A histidine near the end of a helix marks this site on a bacterial thioesterase, with lysines and arginines on either side of it. An 82-residue minibinder is changed here by one or two mutations at a time, and each design is compared with the running best. All structures and binding effects are model predictions, not experimental findings.

Target sequence: MNLSEITSYIHDHIPLTSHLGAVVESFDGEMVSISAPLNPNLNHRNTAFGGSISALGILSGWTLLFLKLQESGIKNRLVIQKSSFDFQDPVDDDFKATCALPDTETWEKFIKTLTRHGRARITVQSRIESSSGTGGNHEGVYVAIVLKENESV

Starting binder: SKEEDEIAHKLLDKIVEKAKKGKGEIPLSNEQLKILKKFVDENGLDEVRPLEKDEKENLVVKLEVWEDENGKYHLKFRLVKE

Predicted structure:
Amino acid sequence: MNLSEITSYIHDHIPLTSHLGAVVESFDGEMVSISAPLNPNLNHRNTAFGGSISALGILSGWTLLFLKLQESGIKNRLVIQKSSFDFQDPVDDDFKATCALPDTETWEKFIKTLTRHGRARITVQSRIESSSGTGGNHEGVYVAIVLKENESV
Amino acid sequence: SKEEDEIAHKLLDKIVEKAKKGKGEIPLSNEQLKILKKFVDENGLDEVRPLEKDEKENLVVKLEVWEDENGKYHLKFRLVKE
């Protein structure tokens, strides 16, 4: 899937992300970047709503893992189990979440467990930034479940 | 450790095979159960999905591993259909 197709897939299956204005900007096989505009995500102080920032963090981890699991050819269901966000500076401009794979050993253990036992858990970190500074950091604990041909994602 | 992880992987394989035969228990040492509990907790493996080629339906092995007040570890498991 190219970036436009990934963005459309996310909007179609998670309609809130179209209202967020999320756009997948890049994916290089190890890191994903997803942007969102400030304007539809304003809070009462004319900065980015914390819920929108958090949602983009969640989405970046989800999208990274979704793409990597597709590359691995594993039919799966992927859900977040735990989300935490450490807010830093107010975000007063368009913003971006970046999420990278953890180290190779962590990724290999996750894939081994997933393919051997049909279920596995992995934690990934995302960073939220804008032109005005650091919005904060997200930590997501995600669970993948191997699906059979007849099961819905 | 990597060695403990491999022990846990093999124990889970054995648990799945016993569960498919209708068993709910397997004799394991206290040390094996301690290793298993750590691995299960770290990886969210209180539910395991058998991935074998001949799986009939969406089967799940549910398992519980716990330590009692005397430091003895316990295991029970069962096969369920989802």
């Amino acid at each position: 899937m190219n970036l436009s197709e990934i963005t459309s897939y996310i909007h179609d299956h998670i309609p809130l992300t179209s209202h967020l204005g999320a756009v997948v900007e890049s994916f290089d096989g190890e890191m994903v970047s997803i942007s969102a505009p400030l304007n539809p995500n304003l809070n009462h102080r004319n900065t980015a709503f914390g819920g929108s920032i958090s949602a983009l963090g969640i989405l970046s981890g989800w999208t990274l893992l979704f793409l990597k699991l597709q590359e691995s050819g594993i039919k799966n269901r992927l859900v977040i189990q735990k989300s935490s966000f450490d807010f830093q500076d107010p975000v007063d401009d368009d913003f971006k979440a970046t999420c990278a794979l953890p180290d190779t050993e962590t990724w290999e253990k996750f894939i081994k467990t997933l393919t051997r036992h049909g279920r596995a858990r992995i934690t990934v970190q995302s960073r939220i930034e804008s032109s005005s500074g650091t919005g904060g950091n997200h930590e997501g604990v995600y669970v993948a479940i191997v699906l059979k041909e007849n099961e819905s994602v | 450790s990597k060695e403990e992880d491999e022990i846990a992987h093999k124990l889970l394989d054995k648990i799945v095979e016993k569960a498919k035969k209708g068993k709910g228990e397997i004799p394991l040492s206290n040390e094996q159960l301690k290793i298993l509990k750590k691995f299960v907790d770290e990886n969210g493996l209180d539910e395991v999905r058998p991935l074998e080629k001949d799986e009939k339906e969406n089967l799940v092995v549910k398992l519980e591993v716990w330590e009692d007040e005397n430091g003895k570890y316990h295991l029970k498991f069962r096969l369920v259909k989802e």

Residues numbered above 100 belong to the target, and the rest to the binder unless stated otherwise. At the start, the binder's first helix lies along the target helix from Lys109 to His117. Its second helix and the following loop meet Arg119 and Arg121, while its first strand and the next loop reach from His117 to Glu151.

## Design 1

Problem: What happens on mutating phenylalanine 39 to tyrosine and glycine 44 to asparagine?

Solution: Predicted affinity decreases sharply, and the model finds no reliable binding arrangement. Phe39, in the second helix, only grazed Thr113, while the loop backbone at Gly44 hydrogen-bonded to Arg119. An added hydroxyl or a less flexible loop could disturb the fit, but the effects cannot be separated.

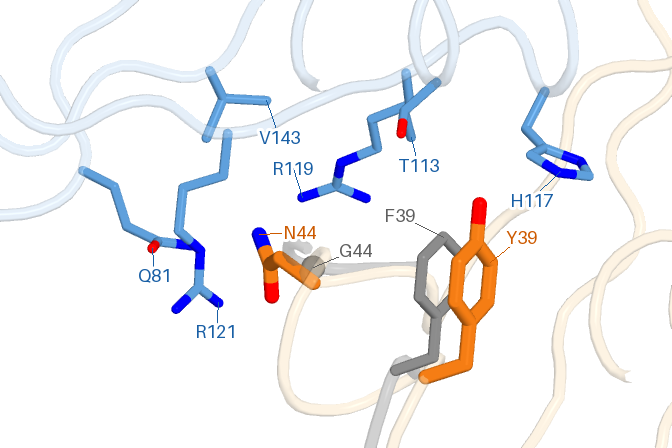
Phenylalanine 39 to tyrosine and glycine 44 to asparagine near target Thr113 and Arg119, with old side chains gray, new ones orange and target residues blue. In every panel, a dashed line is a polar contact in that particular model; the text follows the consensus of the predictions, so the two can differ.

## Design 2

Problem: How does histidine 9 to tyrosine, in the first helix, fare?

Solution: Predicted affinity is essentially unchanged. Both rings rest against Lys112, Thr113 and Arg116. Tyrosine also leans on His117 and hydrogen-bonds to Thr113 instead of His117. Elsewhere, Glu42 gains a salt bridge to Lys109 while Glu6 loses one to Arg116, so the changes may cancel. His9 stays.

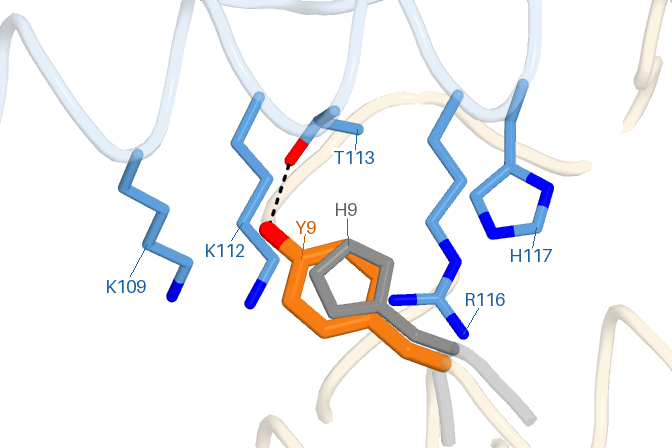
Histidine 9 to tyrosine beside target Lys112, Thr113, Arg116 and His117.

## Design 3

Problem: What follows from asparagine 58 to leucine, in a loop?

Solution: The model sees little change in affinity. Leucine gives up asparagine's hydrogen bond to Glu151 but lies against both Glu151 and Lys148, apparently an even trade. Asn58 is retained.

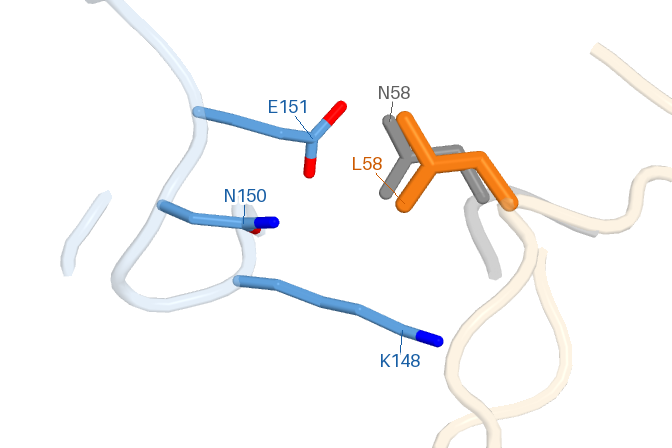
Asparagine 58 to leucine near target Lys148 and Glu151.

## Design 4

Problem: What is the effect of leucine 12 to tyrosine with asparagine 58 to valine?

Solution: There is a large decrease in predicted affinity, with no dependable pose. Leu12, in the first helix, sat against His117, and Asn58 bonded to Glu151. Since position 58 tolerated leucine, crowding by Tyr12 is a reasonable suspicion, though neither mutation is isolated.

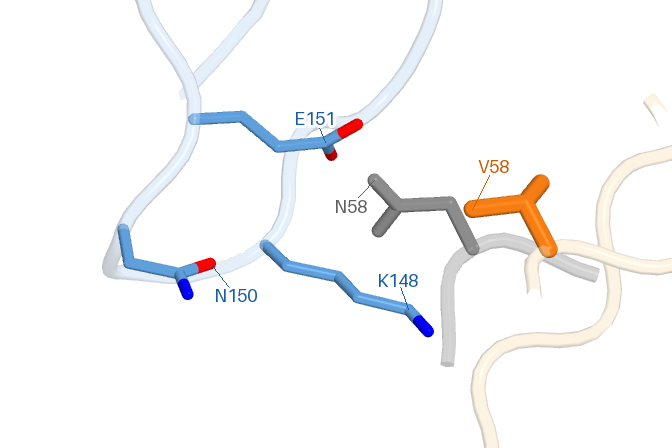
Asparagine 58 to valine near target Lys148 and Glu151.

## Design 5

Problem: How does the binder respond to valine 16 to lysine, in the first helix?

Solution: Predicted affinity increases, making this the running best. Valine made no lasting contact with the target. The longer lysine hydrogen-bonds to His117 and the backbone of Arg116. Carbonyls at a helix end often lack partners, which may explain why an amine suits this otherwise positive patch.

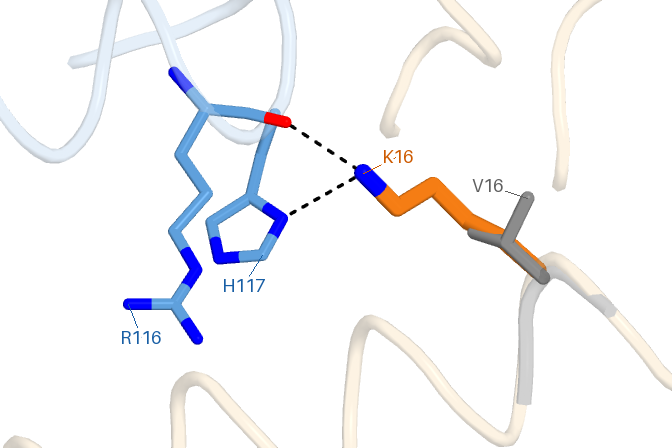
Valine 16 to lysine beside target Arg116 and His117.

## Design 6

Problem: What comes of aspartate 13 to glutamate with arginine 49 to lysine?

Solution: Predicted affinity decreases, although both charges are conserved. In the first helix, Glu13 touches His117 instead of forming aspartate's salt bridge with Arg116. In the first strand, Lys49 keeps the bonds to His117, Val146 and Glu151 but exchanges contact with Ile145 for Gly118. Side-chain length or shape may matter at either position.

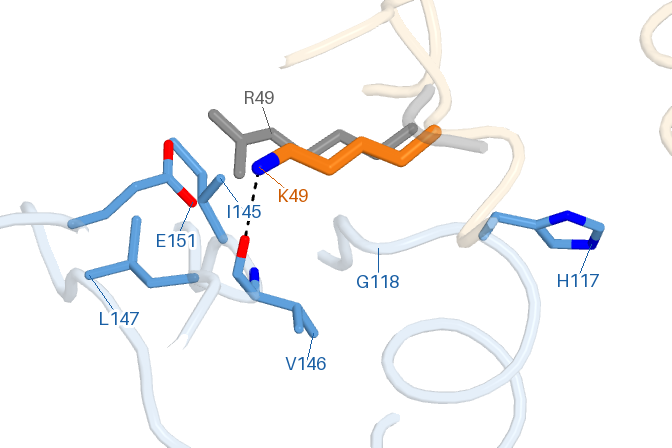
Arginine 49 to lysine among target His117, Gly118, Ile145, Val146 and Glu151.

## Design 7

Problem: What do glycine 44 to aspartate and leucine 51 to glutamine, both in loops, do?

Solution: The pair decreases predicted affinity. Asp44 keeps the backbone bond to Arg119 and adds salt bridges to Arg119 and Arg121, plus a hydrogen bond to target Gln81. Gln51 abandons leucine's contacts with Gly118 and Val146 and bonds to the backbone of Thr115 and Arg116. New polar bonds must compete with water, so they may not repay the lost nonpolar packing.

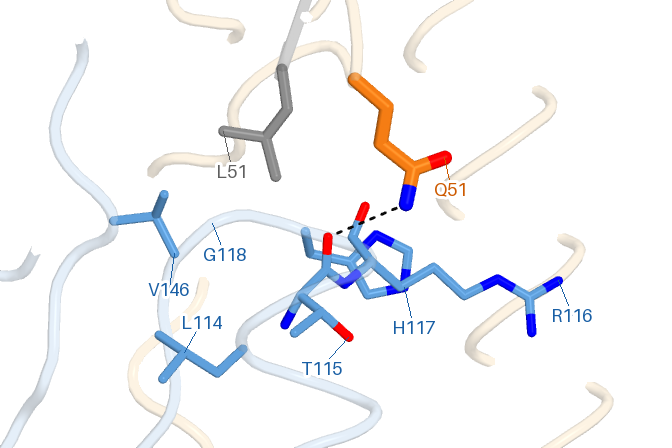
Leucine 51 to glutamine near target Thr115, Arg116, Gly118 and Val146.

## Design 8

Problem: What happens with leucine 12 to glycine?

Solution: Predicted affinity decreases steeply, and no trustworthy complex emerges. Glycine removes the side chain that rested against His117 and also tends to destabilize helices. Either effect could be responsible.

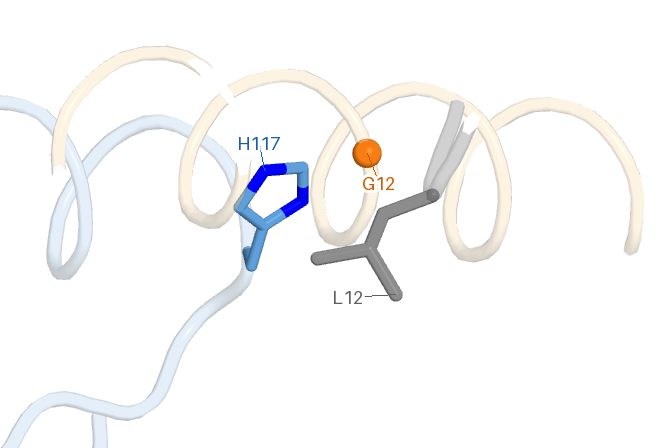
Leucine 12 to glycine near target His117, with the variant laid onto the earlier design's pose.

## Design 9

Problem: How do asparagine 43 to tyrosine and aspartate 46 to glutamate fare?

Solution: Together they increase predicted affinity, and both join the running best. In the second helix, Tyr43 preserves the backbone bond to Arg121 and lays its ring against Lys109 and Thr113. In the loop, Asp46 had no regular partner, whereas the longer Glu46 takes over Glu47's salt bridge to Arg119. Phe39 also settles against Thr113. Better coverage of the target helix may help, but neither mutation can be credited separately.

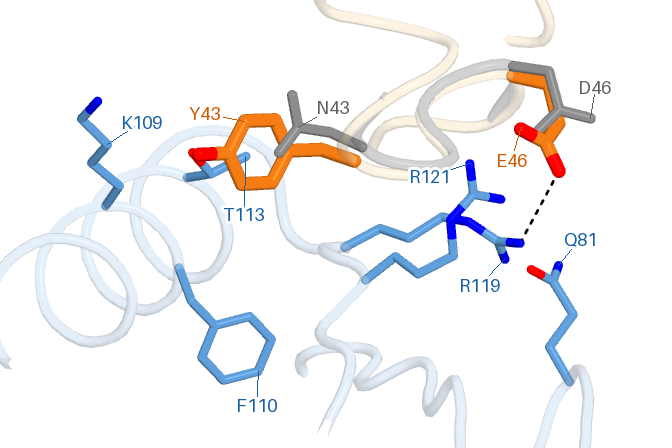
Asparagine 43 to tyrosine and aspartate 46 to glutamate near target Lys109, Thr113, Arg119 and Arg121.

## Design 10

Problem: What results from histidine 9 to aspartate with glutamate 55 to asparagine?

Solution: A large decrease in affinity is predicted. Asp9 gains a salt bridge to Arg116 and still bonds to His117, but no longer covers Lys112 and Thr113. Salt bridges from Glu6 to Arg116 and from Glu46 to Arg119 disappear. Loop position 55 merely brushes Lys148 either way, so losing the ring seems the likelier cause.

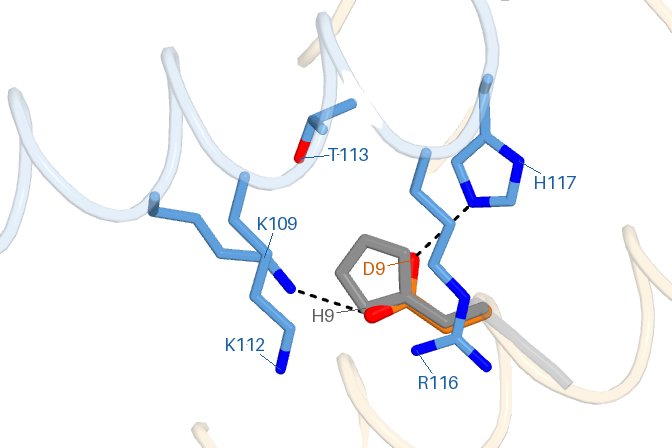
Histidine 9 to aspartate beside target Lys112, Thr113, Arg116 and His117.

## Design 11

Problem: What is the effect of leucine 12 to glutamate?

Solution: Predicted affinity decreases greatly, and the model cannot place the binder with confidence. A charged group replaces the nonpolar surface against His117. Together with the glycine result, this suggests a need for hydrophobic bulk here, whether for the interface or for the binder's own fold.

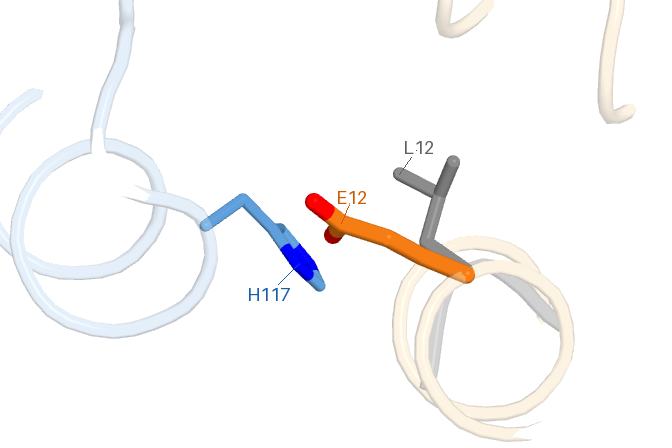
Leucine 12 to glutamate near target His117, with the variant laid onto the earlier design's pose.

## Design 12

Problem: What follows from arginine 49 to histidine with glutamate 82 to leucine?

Solution: The outcome is a decrease in predicted affinity. His49 keeps the backbone bond to His117 but loses arginine's links to Ile145, Val146 and Glu151, probably for lack of reach and charge. Leu51 also leaves Gly118 and Val146. At the binder's tip, Leu82 removes a negative charge near Glu151, but any benefit is outweighed.

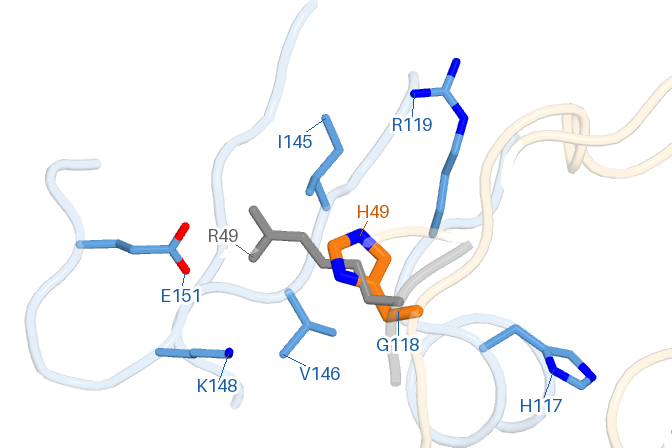
Arginine 49 to histidine among target His117, Ile145, Val146 and Glu151.

## Design 13

Problem: How does arginine 49 to alanine with glutamate 82 to asparagine compare?

Solution: Here predicted affinity decreases sharply. Ala49 retains only the backbone bond to His117, and Gly44 and Glu46 both release Arg119. Asn82 removes the like charge near Glu151 without finding a partner. The lost contacts point to Arg49 as an anchor, although it is not changed alone.

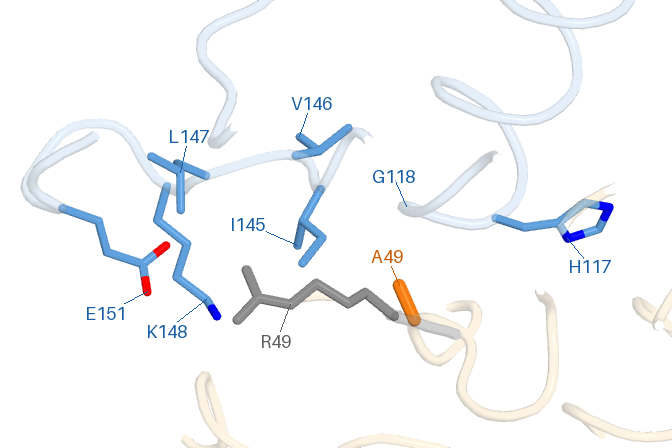
Arginine 49 to alanine among target His117, Ile145, Val146 and Glu151.

## Design 14

Problem: What do valine 48 to asparagine and leucine 51 to aspartate do?

Solution: They bring a large decrease in predicted affinity. Asn48, in the first strand, still touches His117, now with a polar group. Asp51 loses leucine's hold on Gly118 and Val146, and Glu46 loses its salt bridge. As with glutamine, a polar residue at 51 seems a poor match for this nonpolar spot, though Asn48 may share the cost.

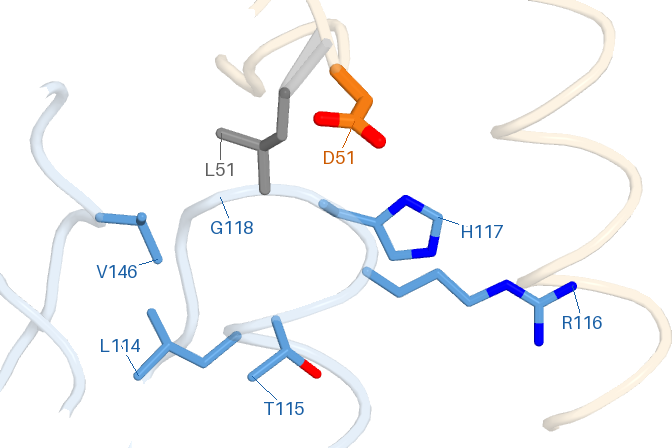
Leucine 51 to aspartate near target Gly118 and Val146.

## Design 15

Problem: What happens with lysine 56 to proline, in a loop?

Solution: Predicted affinity holds about level. Both residues make only glancing contact with Lys148, and the loop appears to tolerate proline's rigidity. Lys56 remains.

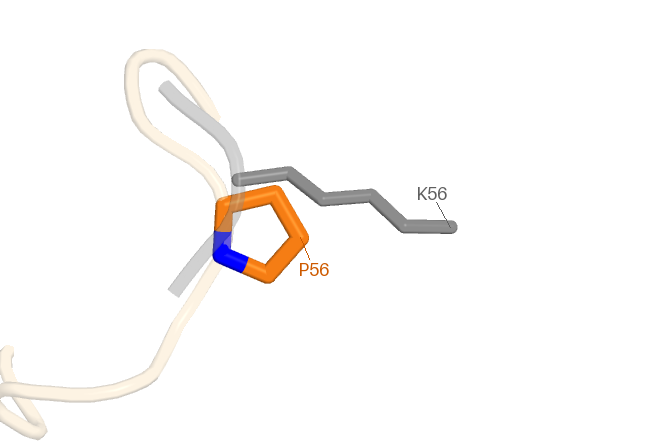
Lysine 56 to proline, with no target residue close enough to be drawn.

## Design 16

Problem: What comes of glutamate 46 to valine with arginine 49 to lysine?

Solution: Affinity is predicted to decrease steeply, and no reliable pose is found. Valine cannot form glutamate's salt bridge to Arg119, and lysine lacks the broad guanidinium tip of the arginine that spanned Ile145, Val146 and Glu151. Lys49 kept a pose in design 6, so weakening both positions together may be the trouble.

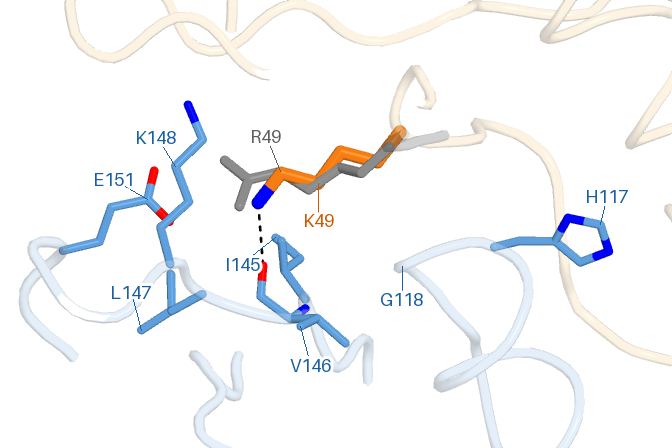
Arginine 49 to lysine near target Ile145, Val146 and Glu151.

## Design 17

Problem: How does glutamate 55 to asparagine fare alone?

Solution: There is no appreciable change in predicted affinity, and Glu55 stays. Either residue only skims Lys148. This indicates that Asp9 caused most of the decrease in design 10, which started from the same running best.

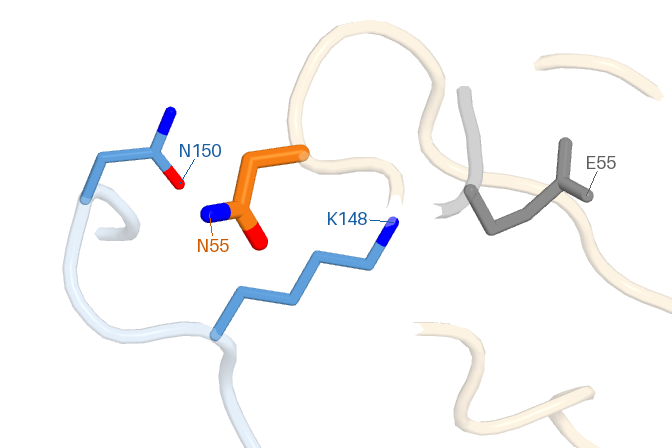
Glutamate 55 to asparagine near target Lys148 and Asn150, with the old binder laid onto the new pose.

## Design 18

Problem: What results from proline 50 to isoleucine, just after the first strand?

Solution: Predicted affinity increases, and Ile50 enters the running best. Like proline, it hardly meets Lys148, so its own contacts do not explain the gain. Neighboring Arg49 now lies against Gly118, hinting that a freer backbone lets this segment settle.

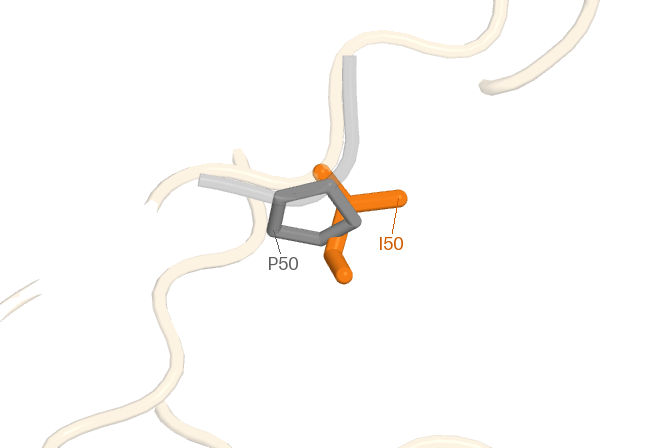
Proline 50 to isoleucine, with no target residue close enough to be drawn.

## Design 19

Problem: What is the effect of valine 40 to lysine with glutamate 55 to asparagine?

Solution: Predicted affinity decreases by a wide margin. Val40, in the second helix, had no persistent target contact, and Lys40 adds a backbone bond to Arg121. Position 55 now bonds to Lys148 through its backbone with either residue. These contacts do not explain the loss. Asn55 was neutral in an earlier background, so Lys40 is the likelier cause, perhaps through disturbed binder packing or repulsion from nearby arginines.

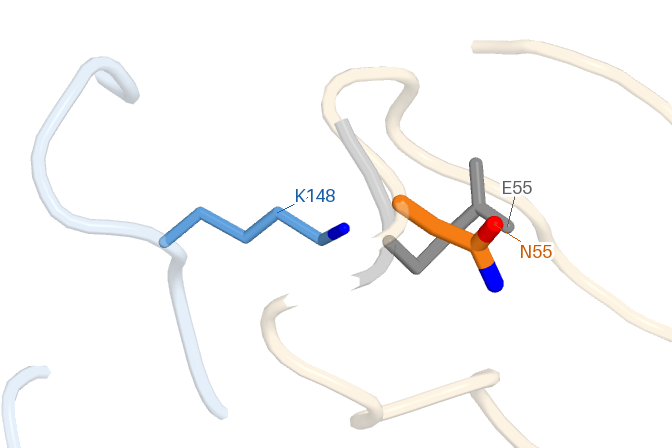
Glutamate 55 to asparagine beside target Lys148.

## The overall best

Design 18 is the best overall, with a confidently modelled interface and a large increase in predicted affinity over the start. It carries valine 16 to lysine, asparagine 43 to tyrosine, aspartate 46 to glutamate and proline 50 to isoleucine.

Final binder: SKEEDEIAHKLLDKIKEKAKKGKGEIPLSNEQLKILKKFVDEYGLEEVRILEKDEKENLVVKLEVWEDENGKYHLKFRLVKE

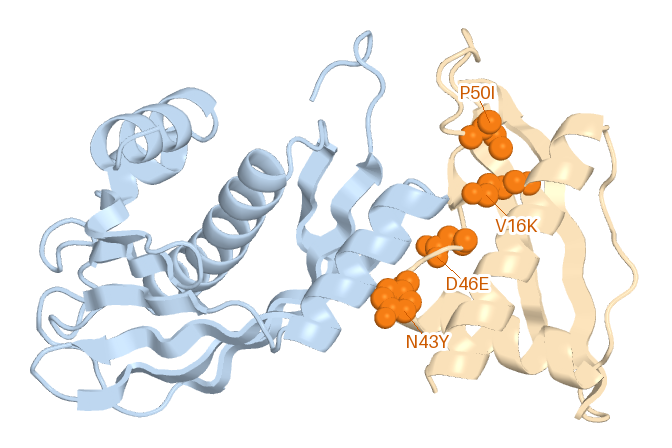
The final complex, with the target pale blue, the binder pale orange and side chains that differ from the start as orange spheres.

## What this target wants

The predictions favor surrounding His117 with nonpolar Leu12 and Val48, a ring at position 9 (histidine or tyrosine), and Lys16 bonding to the end of the target helix. The best design meets Lys109, Lys112 and Arg116 with acidic Asp5, Glu6 and Asp13, and pairs Tyr43 over Lys109 and Thr113 with Glu46 reaching Arg119, a combination tested only together.

Toward Ile145, Val146 and Glu151, the predictions favor long, positive Arg49, followed by isoleucine rather than proline at 50 and hydrophobic Leu51. Backbone bonds from positions 41, 43, 44 and 49 line the binder up with His117, Arg119 and Arg121. Positions 55, 56 and 58 tolerate the single changes tried.

The predictions argue against replacing Leu12 or putting aspartate at 9. On the weaker evidence of paired mutations, they also disfavor shortening Arg49, replacing Gly44, making 48 or 51 polar, and placing lysine at 40. Although this site is rich in positive charge, designs that gain salt bridges while giving up close packing have lower predicted affinity.